Side chain by side chain: a nanobody against FliT

The target is the flagellar protein FliT from Aneurinibacillus: MTEEWTNQKEKLFVEFKKQTLIQLSAVREEDTWRFSQSVAACAQLIAQINQLEVQDLDGYKNTLQQIGQDIVNMRTEISNLLPAWHEKVRRKMLQEQTSRKVKNVYEEEEYIPPIFMDKRK

The starting nanobody, numbered sequentially along its chain, is: QVQLAESGGGLVQAGGSLRLSCAASGRTSSIYAMGWFRQAPGKERDFVAGILVNDGSTYYADSVKGRFTITRDNYKNTLYLQMDSLKPEDTAVYYCKGRTYDGSSLTFDDVWGQGTLVTVSS

Modelled complex:
Amino acid sequence: MTEEWTNQKEKLFVEFKKQTLIQLSAVREEDTWRFSQSVAACAQLIAQINQLEVQDLDGYKNTLQQIGQDIVNMRTEISNLLPAWHEKVRRKMLQEQTSRKVKNVYEEEEYIPPIFMDKRK
Amino acid sequence: QVQLAESGGGLVQAGGSLRLSCAASGRTSSIYAMGWFRQAPGKERDFVAGILVNDGSTYYADSVKGRFTITRDNYKNTLYLQMDSLKPEDTAVYYCKGRTYDGSSLTFDDVWGQGTLVTVSS
């Protein structure tokens, strides 16, 4: 049994928590670019985390379970905040479209963040 | 592991109603969010409605707001989508999705059902 696997999964959990916090801040600051970057980073981290096994690690397991719960709590808060931000972006685009005709249709697609924080594809 | 199974799809006339169900089984306590998506022929899968397990907050795509209602029976671990005032453009395969965090295996995952077909005739 290797402590190395436990340490690697812990490092990934810590990084996932950090990126999730960045995502939460981006939602609160309505920073579309930082939100998109953090979504991509989180997706990659989830894939790496799920590849690592957990074996008889009661002490480490408790620590990782707490970090995981913190991540779930933050992702839930992000989900609470996204609908208002999404609606605000939609209203802004409709106002600009109404007053000036469509100037940049491509930007509308970039302002619809996913509620579930899925992989973009 | 969590498994999701949709039911309730079928053929209905425009203006009619259907109720979709999504039964969750397995480690259902790991589910923290659920939702409905749909995919019409030749289109990408689109978000329809979602619900958060912790407080029951719900979210809807603009195209279904006011016509569709998402609910969850926590006791039965079953997600519902009540679809009223159906239109031909609601024709699609409807998918149930769950987001999970399993504290035992320390994994995060998205789980999809197999889909149920809804056809709305004009």

All structures and binding effects here are computed, so experiments might tell a different story.

Problem: The binder's Phe108, in CDR3, nestles against FliT's Phe13, Phe16, Ile46 and Ile71, and its backbone hydrogen-bonds to Asn50. Is predicted binding diminished in the F108G mutant?

Solution: Yes, greatly, and no reliable pose emerges. Losing the ring probably leaves a hydrophobic pocket empty.

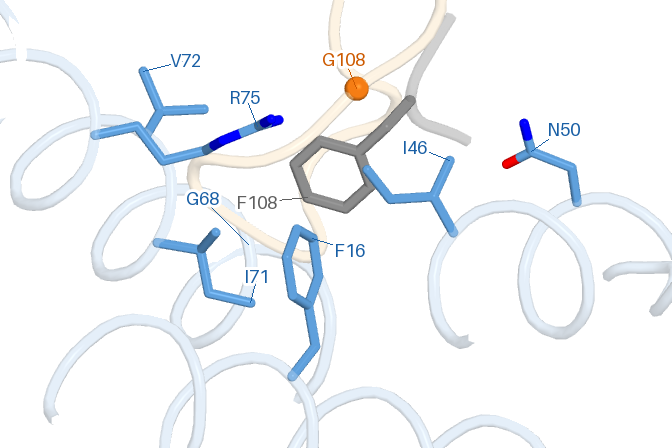
F108G on the earlier pose near FliT's Phe16, Ile46 and Ile71, with the old side chain gray, the new residue orange and target residues blue. Throughout, dashed lines are the polar contacts of just the one model drawn; the description keeps to bonds found in a majority of the models.

Problem: F108R puts a long, positive side chain in place of the same ring. Does it hurt binding?

Solution: Yes, predicted binding suffers badly, and the binder's placement is uncertain. Arginine has bulk, but its charge likely suits the oily pocket poorly.

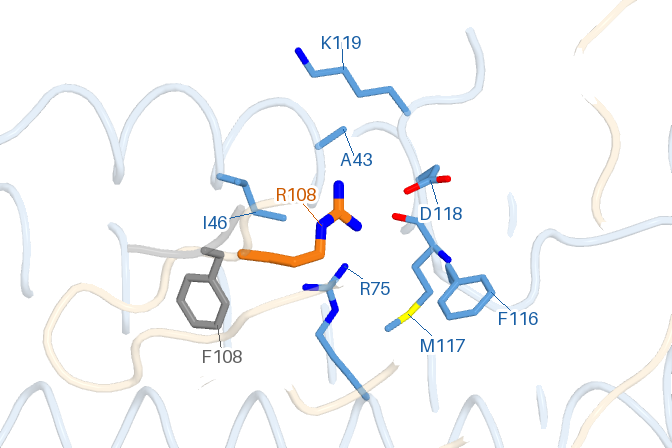
F108R on the earlier pose, near FliT's Ile46, Arg75 and Asp118.

Problem: The binder's Tyr32, in CDR1, touches FliT's Val72 and hydrogen-bonds to Arg75. In CDR3, Gly103 bonds through its backbone to the target's Gln65, and Thr107 rests on Asn50. Could Y32D, G103S and T107D together weaken the interaction?

Solution: Yes, they are predicted to weaken it severely. With no dependable structure, the blame cannot be divided among them.

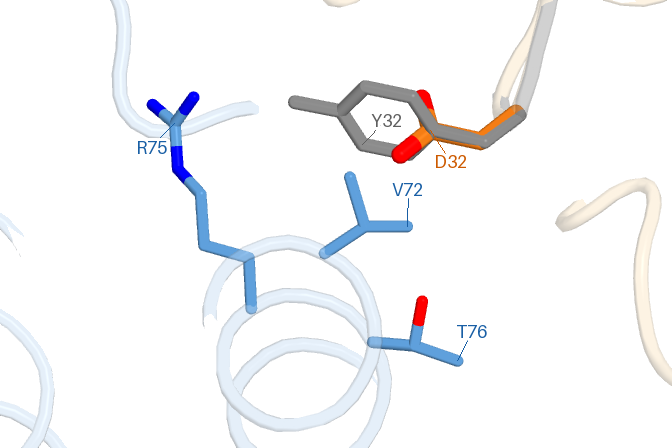
Y32D on the earlier pose, near FliT's Val72, Arg75 and Thr76.

Problem: Tyr101, in the binder's CDR3, lies across FliT's Phe13, Gly68 and Val72. Is binding diminished in the Y101N mutant?

Solution: Yes, predicted binding falls sharply, with no settled pose. Small, polar asparagine probably cannot cover the helix surface as a ring does.

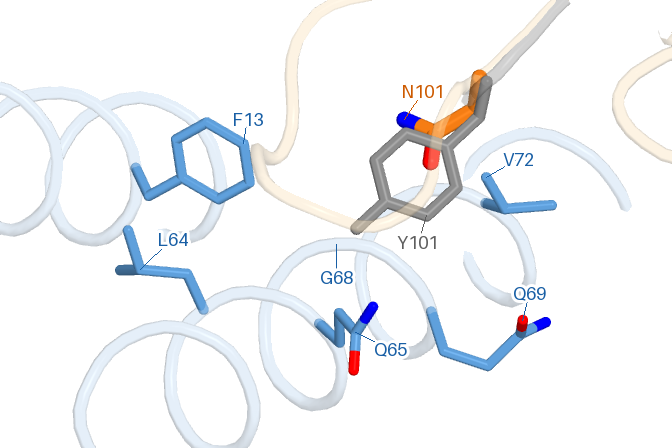
Y101N on the earlier pose, near FliT's Phe13, Gly68 and Val72.

Problem: The binder's Met34, in CDR1, only grazes FliT's Phe116. Does M34F hurt binding?

Solution: No, it is predicted to help, and this mutant becomes the best design so far. Phe34 also just brushes Phe116, so the contacts do not explain the gain.

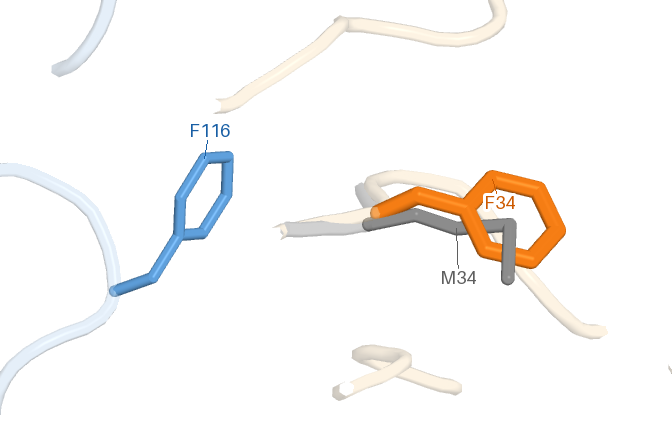
M34F beside FliT's Phe116.

Problem: In the binder's CDR2, Gly50 has no lasting target contact and Ser57 skims FliT's Asn80. The binder's Tyr101 now touches Gly68 and Val72 and hydrogen-bonds to the backbone of Gln65. Could G50A, S57P and Y101W weaken the interaction?

Solution: Yes, a large loss is expected relative to the M34F design, and no convincing complex forms. Tryptophan may be too large, or the other replacements may distort CDR2.

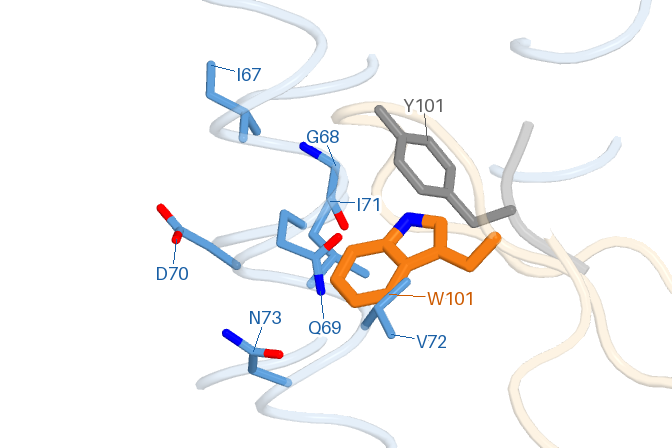
Y101W on the earlier pose, near FliT's Gly68, Gln69 and Val72.

Problem: The binder's Tyr32 meets FliT's Val72 and Arg75, its Phe108 fills the hydrophobic pocket, and its Asp109 scarcely reaches Asn50. Is binding diminished with Y32K, F108Y and D109E?

Solution: Yes, heavily in the prediction, which offers no trustworthy pose. Lysine could be repelled by the target's Arg75, though its effect is not isolated.

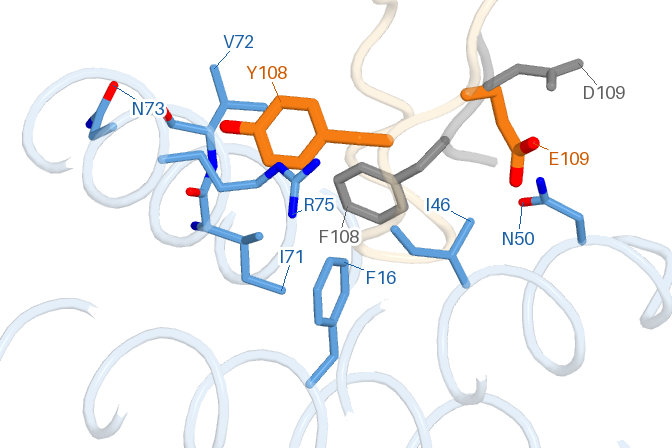
F108Y and D109E on the earlier pose, near FliT's Phe16, Ile46 and Asn50.

Problem: The binder's Tyr59, in CDR2, touches FliT's Ser79, Pro83 and Ile115 and hydrogen-bonds to Asn80. Its Tyr32 still meets Val72 and Arg75, and Phe108 occupies the pocket. Do Y32I, Y59R and F108A hurt binding?

Solution: Yes, predicted binding is far worse, and the pose is unresolved. Shrinking Phe108 is a plausible cause given F108G, but the lost tyrosines may matter too.

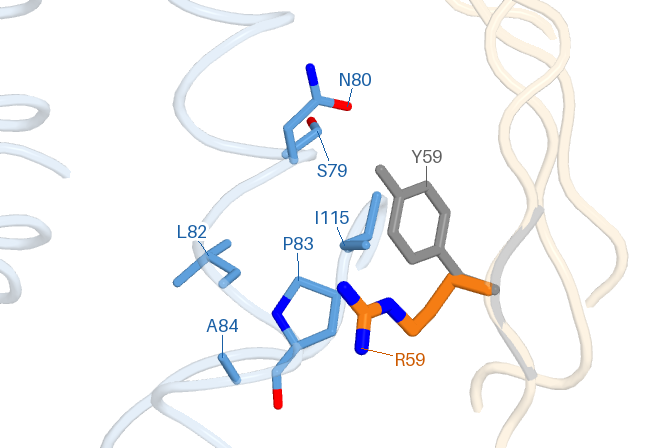
Y59R on the earlier pose, near FliT's Ser79, Asn80 and Pro83.

Problem: Leu52, in the binder's CDR2, leans on FliT's Ser79. Could L52N weaken the interaction?

Solution: Unlikely; it is predicted to strengthen it, and joins M34F in the best design so far. Asn52 touches the target's Thr76 and hydrogen-bonds to Asn80. A compact amide seems to fit this polar stretch of helix better than leucine.

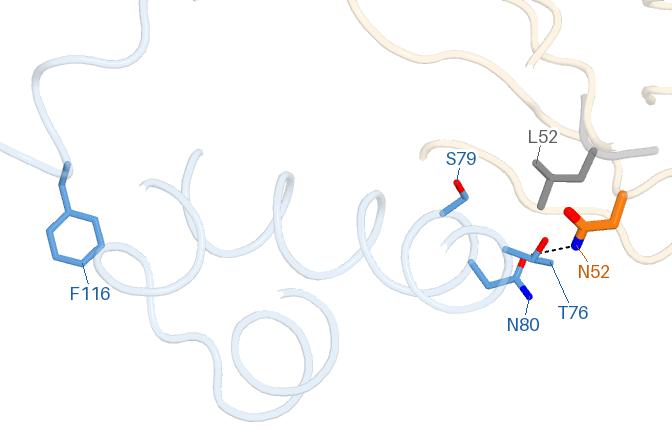
L52N with FliT's Thr76, Ser79 and Asn80.

Problem: The binder's Ala33, in CDR1, has no stable target contact at this point. Its Tyr101 covers FliT's Phe13, Gly68 and Val72, and its Gly103 backbone bonds to Gln65. Is binding diminished with A33N, Y101F and G103P?

Solution: No, predicted binding is enhanced, and all three are kept. Asn33 brushes the target's Ser79, Phe101 retains the ring contacts, and Pro103 keeps the backbone bond while also pressing against Gln65. The pose shifts, and the binder's Leu106 loses its packing against FliT's Lys9. Proline may stiffen the loop usefully, but no single replacement can take the credit.

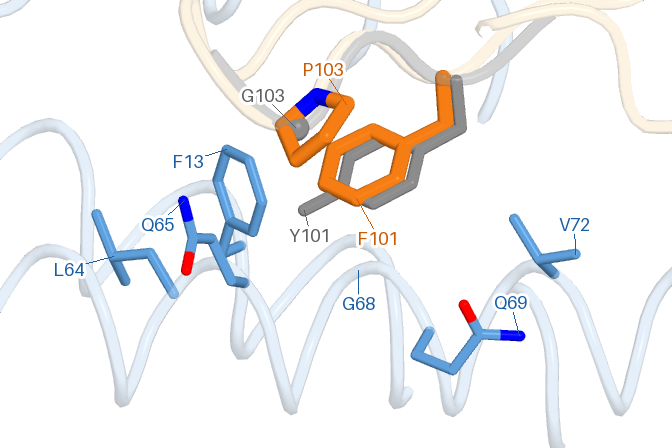
Y101F and G103P with FliT's Phe13, Gln65, Gly68 and Val72.

Problem: The binder's Phe108 still sits among FliT's Phe13, Phe16, Ile46 and Ile71. Does F108Y alone, which adds just a hydroxyl, hurt binding?

Solution: Yes, it hurts predicted binding and is dropped. Tyr108 keeps the old contacts and even adds a hydrogen bond to the backbone of the target's Gly68. Burying the hydroxyl may cost more than that bond repays.

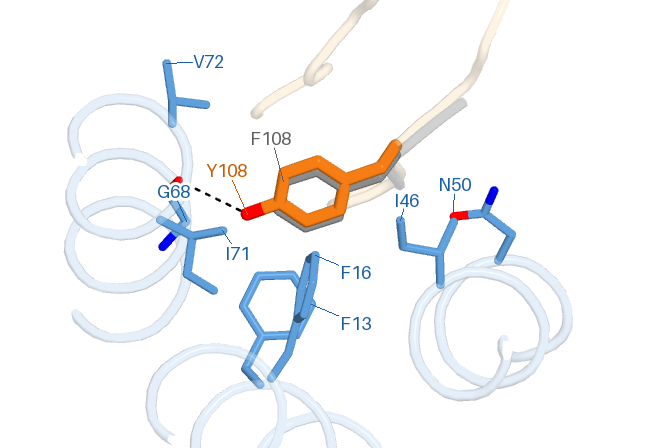
F108Y with FliT's Phe13, Phe16, Ile46, Gly68 and Ile71.

Problem: The binder's Leu106 contacts FliT's Phe13, Val54, Leu64 and Gln65, with a backbone bond to Lys9. In the same loop, Pro103 rests on Gln65 and Phe108 holds the pocket. Could P103D, L106S and F108W weaken the interaction?

Solution: Yes, the model expects much weaker binding and cannot place the binder reliably. Serine may give up hydrophobic contact while tryptophan overfills the pocket, and aspartate could contribute as well.

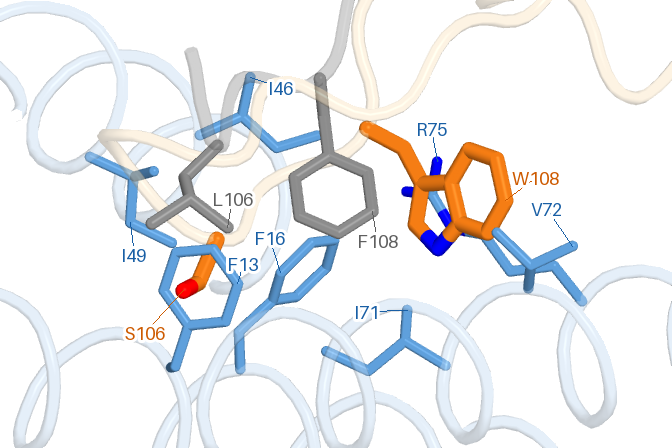
F108W and L106S on the earlier pose, near FliT's Phe13, Phe16 and Ile71.

Problem: The binder's Tyr59 now lies against FliT's Ser79 and Pro83. Is binding diminished in the Y59E mutant?

Solution: Yes, it is predicted to be. Glu59 makes only glancing contact with the target's Ser79, Asn80 and Pro83, and the binder's Asp62 stops packing against Glu87. Glutamate probably lacks the broad face that lets tyrosine rest on proline.

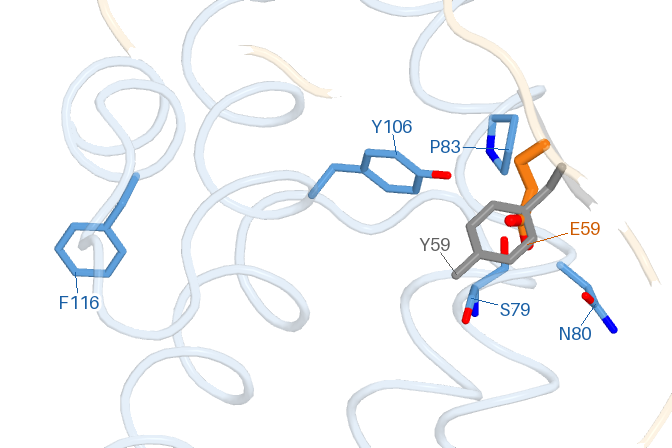
Y59E with FliT's Ser79, Asn80 and Pro83.

Problem: The binder's Asn52 touches FliT's Thr76 and hydrogen-bonds to Asn80. Does N52V hurt binding?

Solution: No, predicted binding is essentially unchanged, and Asn52 stays. Valine still touches Thr76, but Asn80 loses its hydrogen bonds to binder positions 52 and 57. Meanwhile the binder's Phe47 and Tyr59 gain contact with FliT's Pro83 and Asn80, respectively, and its Arg99 bonds to Ser79. These gains may offset the losses, or compactness may matter more here than polarity.

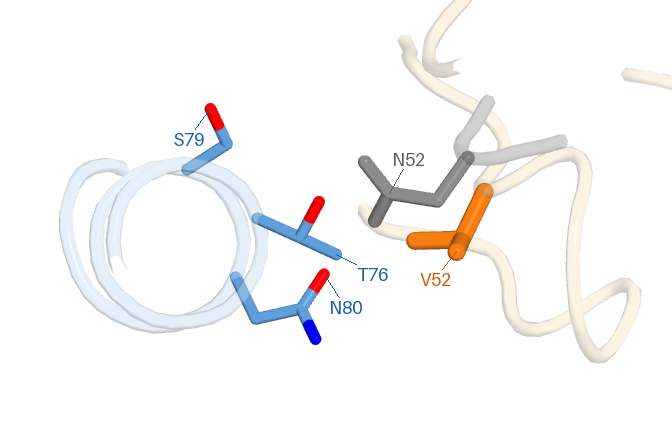
N52V with FliT's Thr76, Ser79 and Asn80.

Problem: N52W exchanges that same asparagine, beside FliT's Thr76 and Asn80, for a large aromatic side chain. Could it weaken the interaction?

Solution: Yes, the predicted loss is large. Trp52 touches the target's Thr76 and Ser79 but lacks the bond to Asn80. Since valine gives up that bond harmlessly, bulk is the likelier cause.

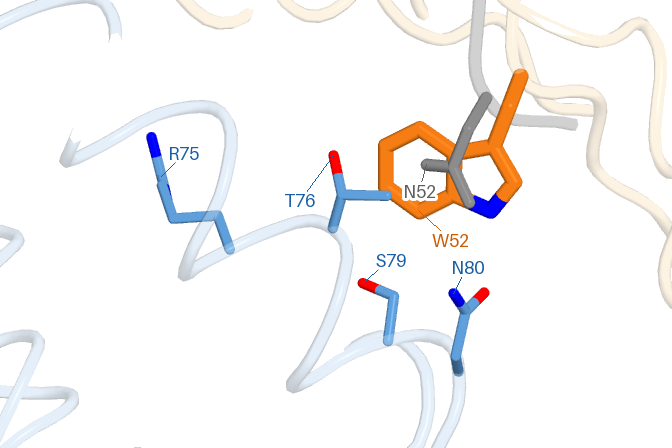
N52W with FliT's Arg75, Thr76, Ser79 and Asn80.

The best design overall carries A33N, M34F, L52N, Y101F and G103P. It has a confidently modelled interface and is predicted to bind far better than the start: QVQLAESGGGLVQAGGSLRLSCAASGRTSSIYNFGWFRQAPGKERDFVAGINVNDGSTYYADSVKGRFTITRDNYKNTLYLQMDSLKPEDTAVYYCKGRTFDPSSLTFDDVWGQGTLVTVSS

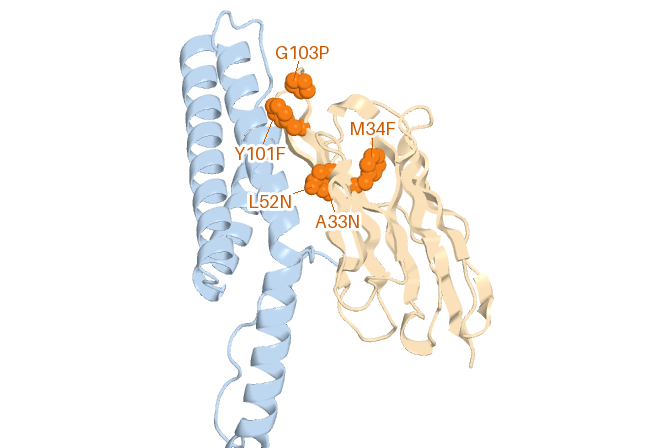
The final complex, with FliT pale blue, the binder pale orange and side chains that differ from the start as orange spheres.

So what does FliT want from a binder? Above all, the predictions favor a hydrophobic CDR3 gathered around the target's Phe13. The binder's Phe108 fills the pocket lined by Phe16, Ile46 and Ile71, its Leu106 reaches Val54 and Leu64, and phenylalanine or tyrosine at 101 covers Gly68 and Val72. The loop's backbone hydrogen-bonds to FliT's Lys9, Asn50, Lys61 and Gln65, and proline fits at binder position 103.

Elsewhere on the binder, they favor compact asparagine or valine at 52, tyrosine at 59 against the target's Pro83, and phenylalanine at 34, for reasons the contacts leave open. The framework's Phe37 and Phe47 meet FliT's Phe116, though neither is varied. The binder's Tyr32 seems worth keeping beside Arg75, but it is only ever replaced alongside other residues.

The replacements to avoid, by these predictions, are those that remove the ring at 108 or bring a charge or hydroxyl there, along with a small polar residue at 101, glutamate at 59 and a bulky ring at 52.